The target was the acyl-coenzyme A thioesterase PaaI from Micrococcaceae.

Target sequence: MTETAHHPMLAEDRVARWLGVTLEAAEKDHARIRMTLTEDQHNGFGLAHGGAVFAFADTCFALTCNDPASDGSTLTVASGVDVNFLAATRAGQTLVAEGRLVAATGRSAVYDITVTTDDGTSVAAFRGRSRTIPAPGR

Starting minibinder: GVKEYEVLGFKIKAKEDVASNFPKGMRVRIEVVENDDGTASLQVFHIKPDGKPEVIMSARFPADPDDDKLAERLNAAAKALSILMIELAKRNS

The predicted pose of the binder on its target:
Amino acid sequence: MTETAHHPMLAEDRVARWLGVTLEAAEKDHARIRMTLTEDQHNGFGLAHGGAVFAFADTCFALTCNDPASDGSTLTVASGVDVNFLAATRAGQTLVAEGRLVAATGRSAVYDITVTTDDGTSVAAFRGRSRTIPAPGR
Amino acid sequence: GVKEYEVLGFKIKAKEDVASNFPKGMRVRIEVVENDDGTASLQVFHIKPDGKPEVIMSARFPADPDDDKLAERLNAAAKALSILMIELAKRNS
């Protein structure tokens, strides 16, 4: 069986579109996304802007903590983040972000997102704390 | 220095080097701080190698004693910060 990954939040995400994010997996408490770094995403030294790597991890976090099968009555948002940048990256490199639940109690949860190059080098380690709220305007 | 921007109705203070490279070994933390004046701030910290935190970006918004309403405003502020990070990265590319 071949399935195409889908997440409603990604379809309208302009940051994800600028980054060139493609979705490889999305389900409850798990997401995996990919991007290839471009020249526009680098500083004057030829290294990726940390802002682009951060935005990529944060996109993965949002997809991980918001179930794609949800009926939309709730939204899960960040309540805090800690990120360690472990390696520099360059244009032409492909990055993979993968998020998984660490622990949850009630409406609070913790997720880990790893960012690696496609050959396995760790680029960043991201831990996000989340809170689930009623969807705004409901 | 610190410059001020307006994105999606939020006034965001950011250090001039926020669009700079986040080098190997850099640690970034994001936290919400409630202020004494009825507002809250979403703060982005650079945690220096010696462990000392430095605020590099901050967005201020009205606090709310209802945790869900506070979280909703936080989410909106976080979107504004994310947009600013990308816009600053574009200007320096």

All structures and binding changes described here were predicted by computation, and none was measured.

## Trial 1: K24P

Consider K24P: relative to the starting design, it raised the predicted affinity and was carried forward. In a binder loop, Lys24 had rested against only the target's Leu86, whereas Pro24 also reached Ala87 and Ala88. A compact, nonpolar ring plausibly suited this patch better than a long, charged side chain. Proline also restricts the backbone, so it may have steadied the entry into the binder's third strand, which paired with a target strand.

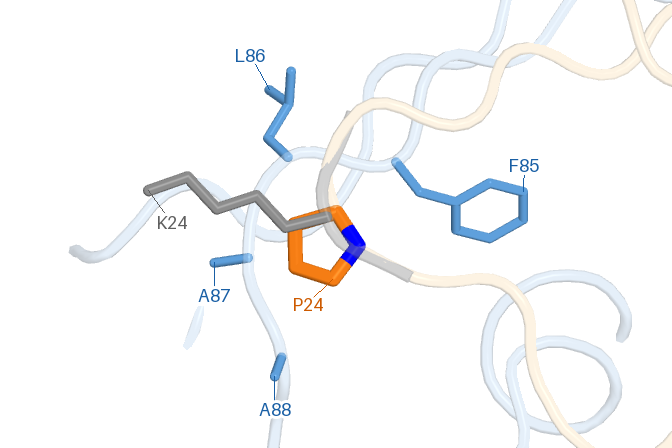
K24P beside target residues Phe85, Leu86, Ala87 and Ala88, with the old side chain in gray, the new one in orange and the target's residues in blue. Throughout, dashed lines are the polar contacts of just the one model drawn; some don't hold up in repeat predictions, and the text doesn't count them.

## Trial 2: F22Y

Should F22Y be adopted, the prediction went, the target would be held about equally tightly, so the best design so far kept Phe22. Either ring at this binder loop position lay against the target's Gly50 and Phe85. The added hydroxyl found no new partner, which suggested that the shared aromatic ring did the work.

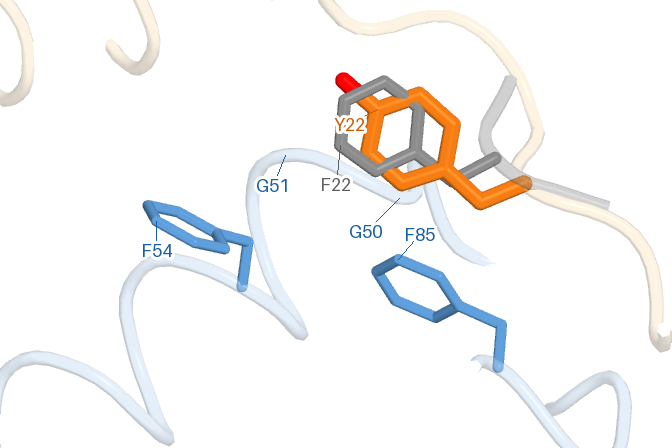
F22Y with the target's Gly50, Gly51, Phe54 and Phe85.

## Trial 3: P24T+M26Q+A89K

P24T+M26Q+A89K left the binder gripping far less tightly in the model, and the set was dropped. Binder Thr24 retained the target's Leu86 but lost Ala87 and Ala88, while Gln26 preserved the backbone hydrogen bond to target Phe85.

On the binder's helix, Ala89 had nestled against target His49 and hydrogen-bonded to it through the backbone. Lys89 met target Phe45 instead, and binder Ile86 came away from target Ala55. Lysine may have been too long for that close approach, though the loss of proline could also have been costly.

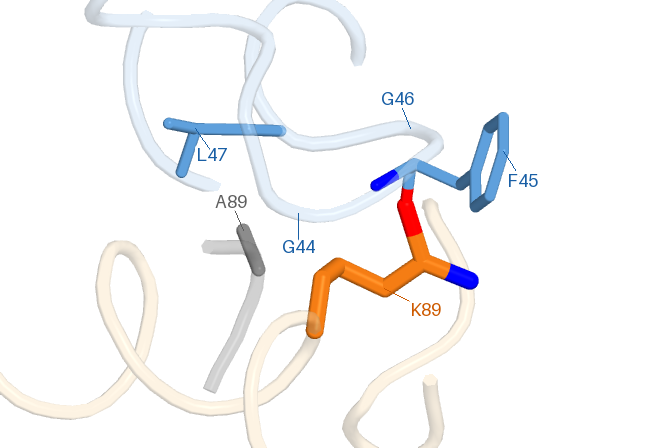
A89K with the target's Gly44, Phe45, Gly46 and Leu47, the earlier binder superimposed on the new pose.

## Trial 4: N21D+E31L+N75S

Take N21D+E31L+N75S: computed affinity fell below that of the best design so far, and none of the mutations was kept. Glu31, on the binder's pairing strand, had formed a salt bridge with target Arg129, which the uncharged Leu31 only grazed. In the binder loop, Asp21 lost a faint contact with target Asn43, while Ser75 on the helix still met target Val77. The broken salt bridge seemed the likeliest cause, but it was not tested alone.

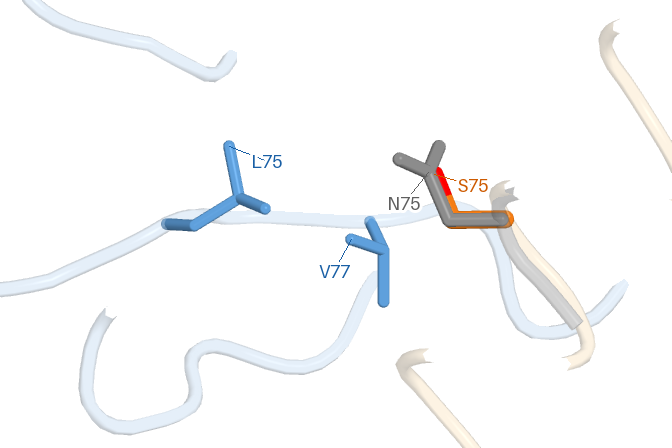
N75S with the target's Leu75 and Val77.

## Trial 5: D67E+A78H

With D67E+A78H adopted, the target was expected to be held more tightly, and both helix mutations joined K24P. The binder's Ala78 had made no lasting contact. His78 reached across to hydrogen-bond with the target's Asp58, settling against that residue and the target's own Ala78. Binder Phe22 also gained contact with target Gly51.

At binder position 67, glutamate merely brushed target Arg131, as aspartate had. Histidine therefore looked like the main contributor, filling a gap and giving a carboxylate a partner, although the two mutations were never separated.

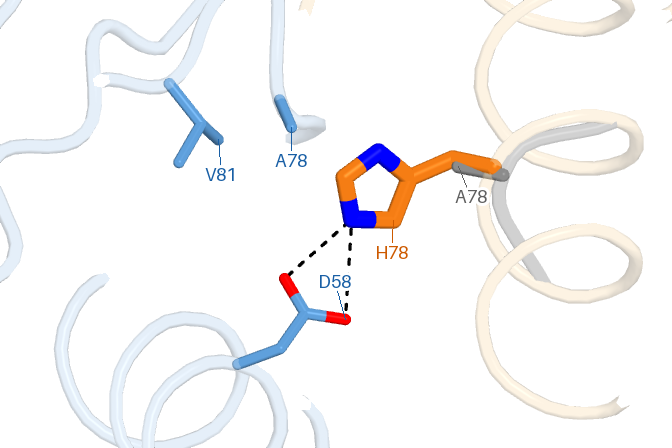
The binder's A78H with the target's Asp58, Ala78 and Val81.

## Trial 6: R27H+V28W

R27H+V28W left predicted binding about as tight as before and was not retained. On the binder's strand, His27 replaced the arginine's salt bridge to target Asp82 with a hydrogen bond and met target Asn84. Trp28 kept the backbone pairing and spread over the target's Phe54 and Val83 as well as Phe85. However, binder Phe22 lost the target's Gly51 and Phe54. The large indole may have gained its contacts at a neighbor's expense.

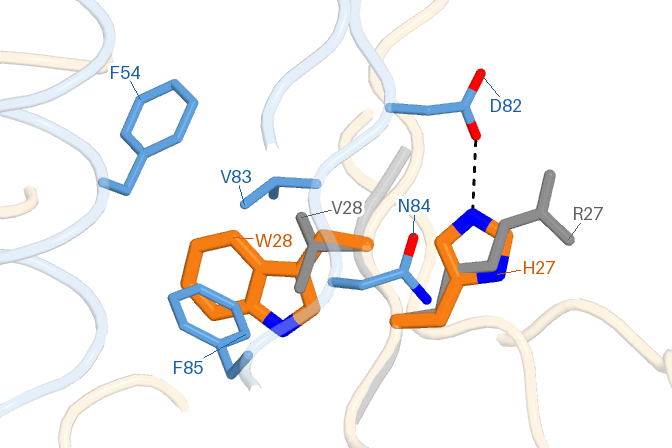
R27H+V28W with the target's Phe54, Asp82, Val83, Asn84 and Phe85.

## Trial 7: P24M+G25F

Consider P24M+G25F: it lowered the modelled affinity, so the best design so far stood. Binder Met24 made none of the proline's contacts with the target's Ala87 and Ala88, and Phe25 lost the glycine's backbone hydrogen bond to target Phe85. Glycine can adopt backbone angles that are unfavorable for other residues, so replacing it and the proline together may have distorted the start of the strand.

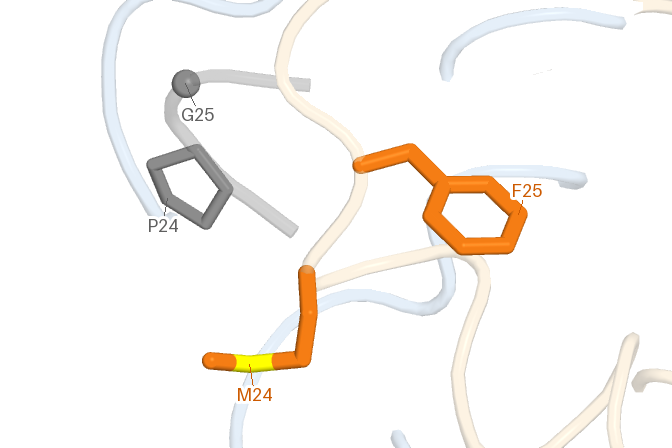
P24M+G25F, with the earlier binder superimposed on the new pose.

## Trial 8: R29W+H78K

Were R29W+H78K adopted, the model indicated, the target would be held more weakly, and the pair was set aside. Binder Lys78 still lay against the target's Asp58 and Ala78, with a salt bridge in place of the histidine's hydrogen bond. On the binder's strand, Trp29 leaned on target Asp82, which Arg29 had only skimmed. These contacts did not explain the decline, but they showed that a new salt bridge was no guarantee of a better prediction.

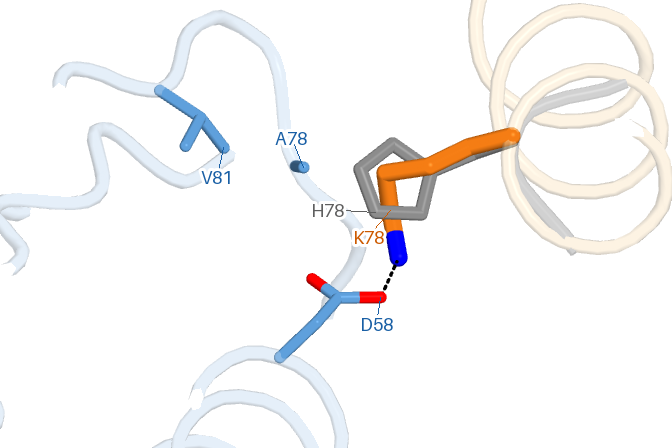
H78K with the target's Asp58, Ala78 and Val81.

## Trial 9: P24E+I30A+E72L

By prediction, P24E+I30A+E72L left the binder attached less tightly, and it went no further. Binder Glu24 held on to target Ala87 but not Ala88. Ala30 kept the backbone hydrogen bond to target Val81 while giving up the isoleucine's side-chain contacts with Val81 and Phe54, and binder Phe22 lost Phe54 too. On the helix, Leu72 added target Ile133 to its contact with Pro136, which apparently could not make up for the nonpolar contacts lost elsewhere.

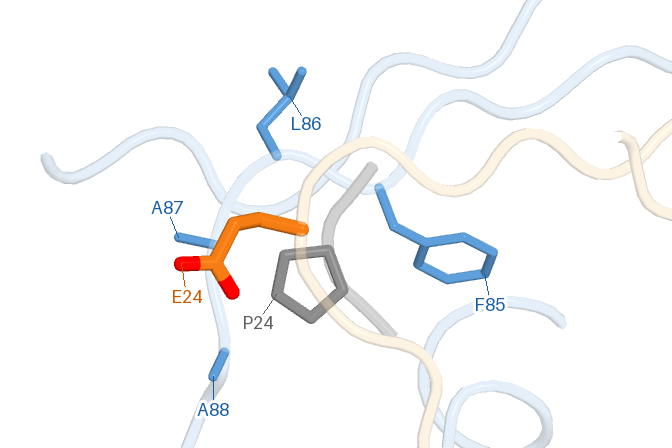
P24E with the target's Phe85, Leu86, Ala87 and Ala88.

## Trial 10: S20T+M26V

Take S20T+M26V: predicted affinity was neither clearly raised nor lowered, and the best design so far was unchanged. In the binder loop, Thr20 touched target His49 and made its backbone hydrogen bond to Gly50, where Ser20 had used Gly51. Binder Val26 bonded to the backbone of target Phe85 just as methionine and glutamine had, suggesting that this position contributed mainly through its main chain.

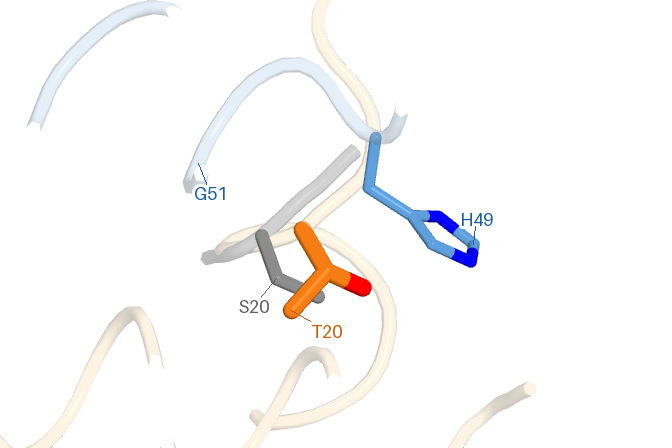
S20T with the target's His49 and Gly51.

## Trial 11: V28R+K69Q+H78I

Should V28R+K69Q+H78I be adopted, the computed hold on the target would be far weaker, so the set was discarded. Binder Arg28 lost the valine's backbone pairing with target Val83 and hardly met Phe85. Ile78 touched target Phe54 but could not hydrogen-bond to Asp58, while binder position 69 had no consistent partner before or after.

The whole binder shifted, and although its Lys79 picked up Asp58, its Glu31 parted from target Arg129 and its Ala71 from target Ile133. Putting a charge in a nonpolar site while removing a polar partner from a charged one plausibly caused the disruption.

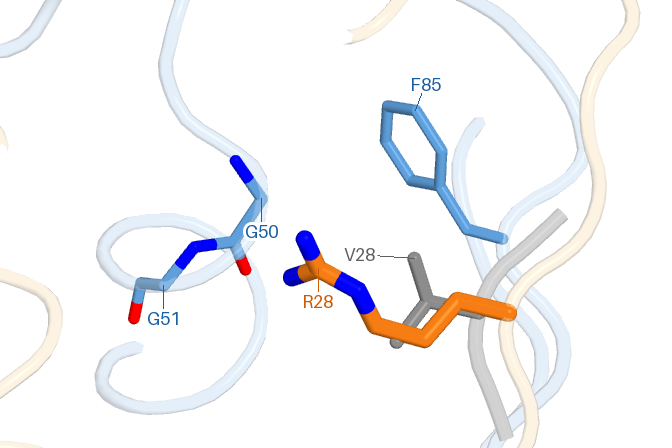
V28R with the target's Gly50, Gly51 and Phe85, the earlier binder superimposed on the new pose.

## Trial 12: R27V+H78E

R27V+H78E left the modelled binding less tight and was not kept. Binder Val27 gave up the salt bridge to target Asp82, and Glu78 put a negative charge next to target Asp58, where histidine had made a hydrogen bond. Both mutations seemed poorly matched to these acidic residues, one removing an attraction and the other adding a repulsion, and either could have dominated.

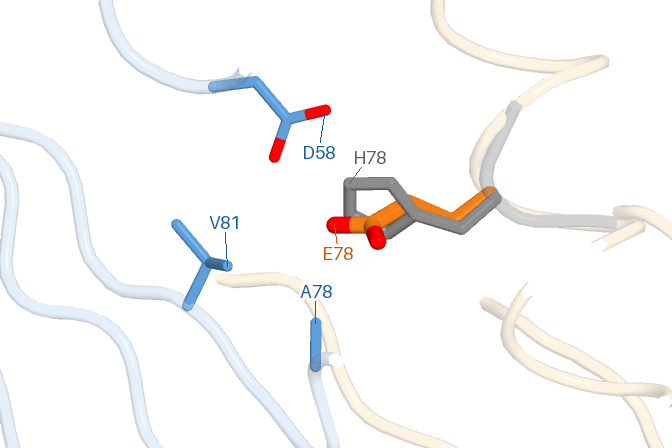
H78E with the target's Asp58, Ala78 and Val81.

## Trial 13: F22Y+A71I

Consider F22Y+A71I: expected affinity stayed about level with the best design so far, and neither mutation was taken up. Binder Tyr22 again reproduced the phenylalanine's contacts. On the helix, Ile71 reached the target's Val77 and Arg131 in addition to Ile133, but binder Asp68 lost its salt bridge to Arg131. The extra packing and the lost charge pair may have cancelled out.

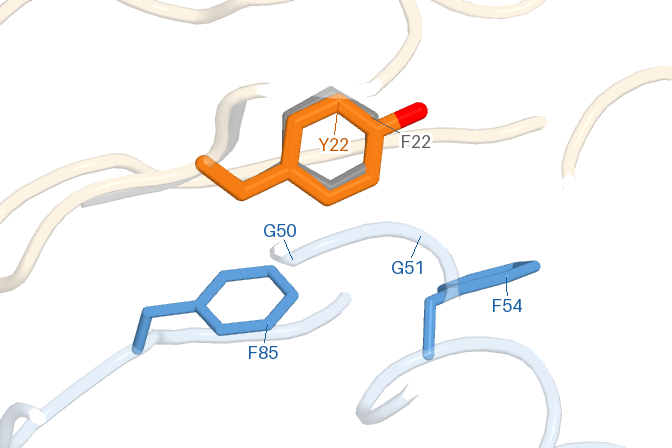
F22Y among the target's Gly50, Gly51, Phe54 and Phe85.

## Trial 14: V28L+L74T+N75G

With V28L+L74T+N75G adopted, the target was predicted to be held more tightly, and all three were carried forward. Binder Leu28 kept the backbone pairing and the contact with target Phe85, and its longer side chain also lay against Val83. Binder Ile30 gained a backbone hydrogen bond to target Arg129.

On the helix, Thr74 and Gly75 made only glancing contacts, while Ala71 moved from target Ile133 to Arg131 and Glu72 picked up Ile133. Leucine may have filled its site better, or the smaller helix residues may have let the binder settle differently. The trial could not distinguish these explanations.

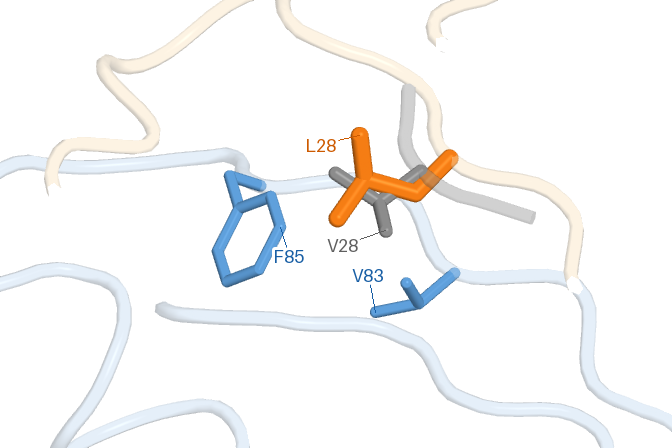
V28L with the target's Val83 and Phe85.

## Trial 15: I30A

I30A alone left the binder holding less tightly in the prediction, so Ile30 stayed. Alanine preserved the strand pairing with target Val81 but lost the side-chain contacts with Phe54 and Val81, along with the backbone bond to Arg129. The binder's Ser20 and Phe22 also let go of target Gly51, and its Leu28 no longer packed against Val83. Isoleucine thus appeared to support the surrounding interface, and its removal had probably contributed to the result of trial 9.

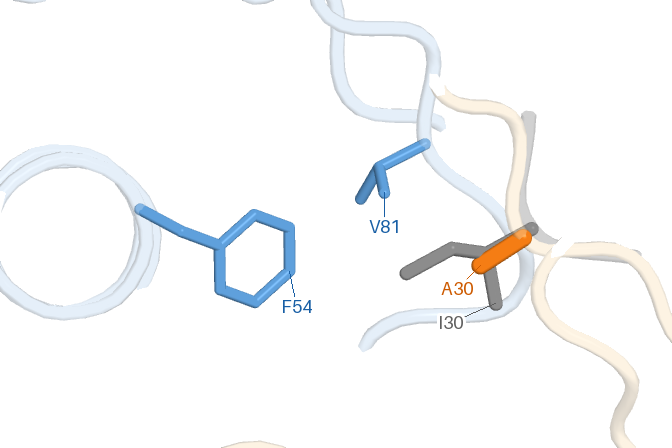
I30A with the target's Phe54 and Val81.

## Trial 16: I30Y

Take I30Y: computed affinity dropped relative to the best design so far, and isoleucine was retained. Binder Tyr30 still met the target's Phe54 and Val81 and kept the strand pairing. Its backbone bond to target Arg129 was gone, however, as was the one between binder Ser20 and target Gly51. Since a smaller and a larger residue both lost these bonds, the site seemed to need a particular size and shape.

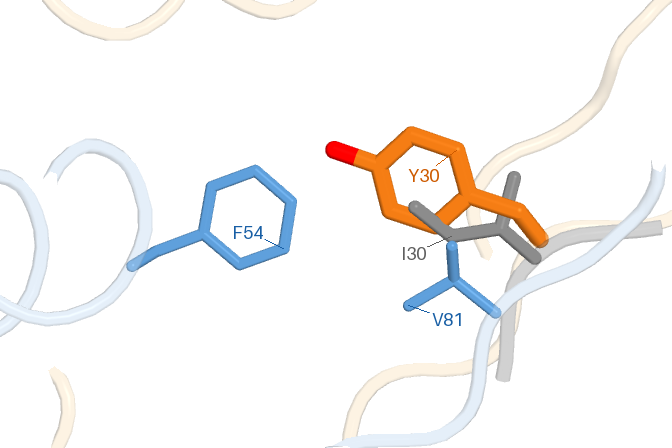
I30Y with the target's Phe54 and Val81.

The best design overall came from trial 14 and carried K24P+V28L+D67E+L74T+N75G+A78H. It was predicted to bind far better than the start, with a confidently modelled interface.

Final sequence: GVKEYEVLGFKIKAKEDVASNFPPGMRLRIEVVENDDGTASLQVFHIKPDGKPEVIMSARFPADPDEDKLAERTGAAHKALSILMIELAKRNS

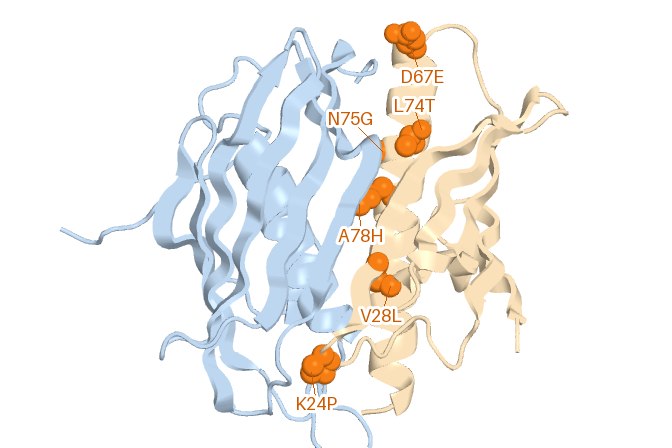
The whole final complex, with the target in pale blue, the binder in pale orange and the side chains that differ from the start as orange spheres.

The predictions favored a binder strand paired, backbone to backbone, with the target's Val81, Val83 and Phe85. Medium-sized aliphatic side chains suited its nonpolar face, with Leu28 and Ile30 in the best design. The binder's Pro24 and Gly25 led into that strand, and either phenylalanine or tyrosine served at position 22. Binder positions 20 and 26 appeared more tolerant.

Around this core, the predictions favored matching the target's charges: binder Arg27 and Arg29 toward Asp82, binder Glu31 near Arg129, and acidic residues at binder positions 67 and 68 toward the patch formed by Arg107 and Arg131. Along the helix, the preferred designs had His78 facing target Asp58, Ile86 against target Trp18 and a small Ala89 beside target His49.

The clearest things to avoid were alanine and tyrosine at binder position 30, each tested alone. Designs with arginine at 28, leucine at 31, lysine at 89, or replacements for Pro24, Gly25 or His78 also fared worse in the predictions, though always alongside other mutations. Extra bulk brought no predicted gain when it cost a neighboring residue its contacts.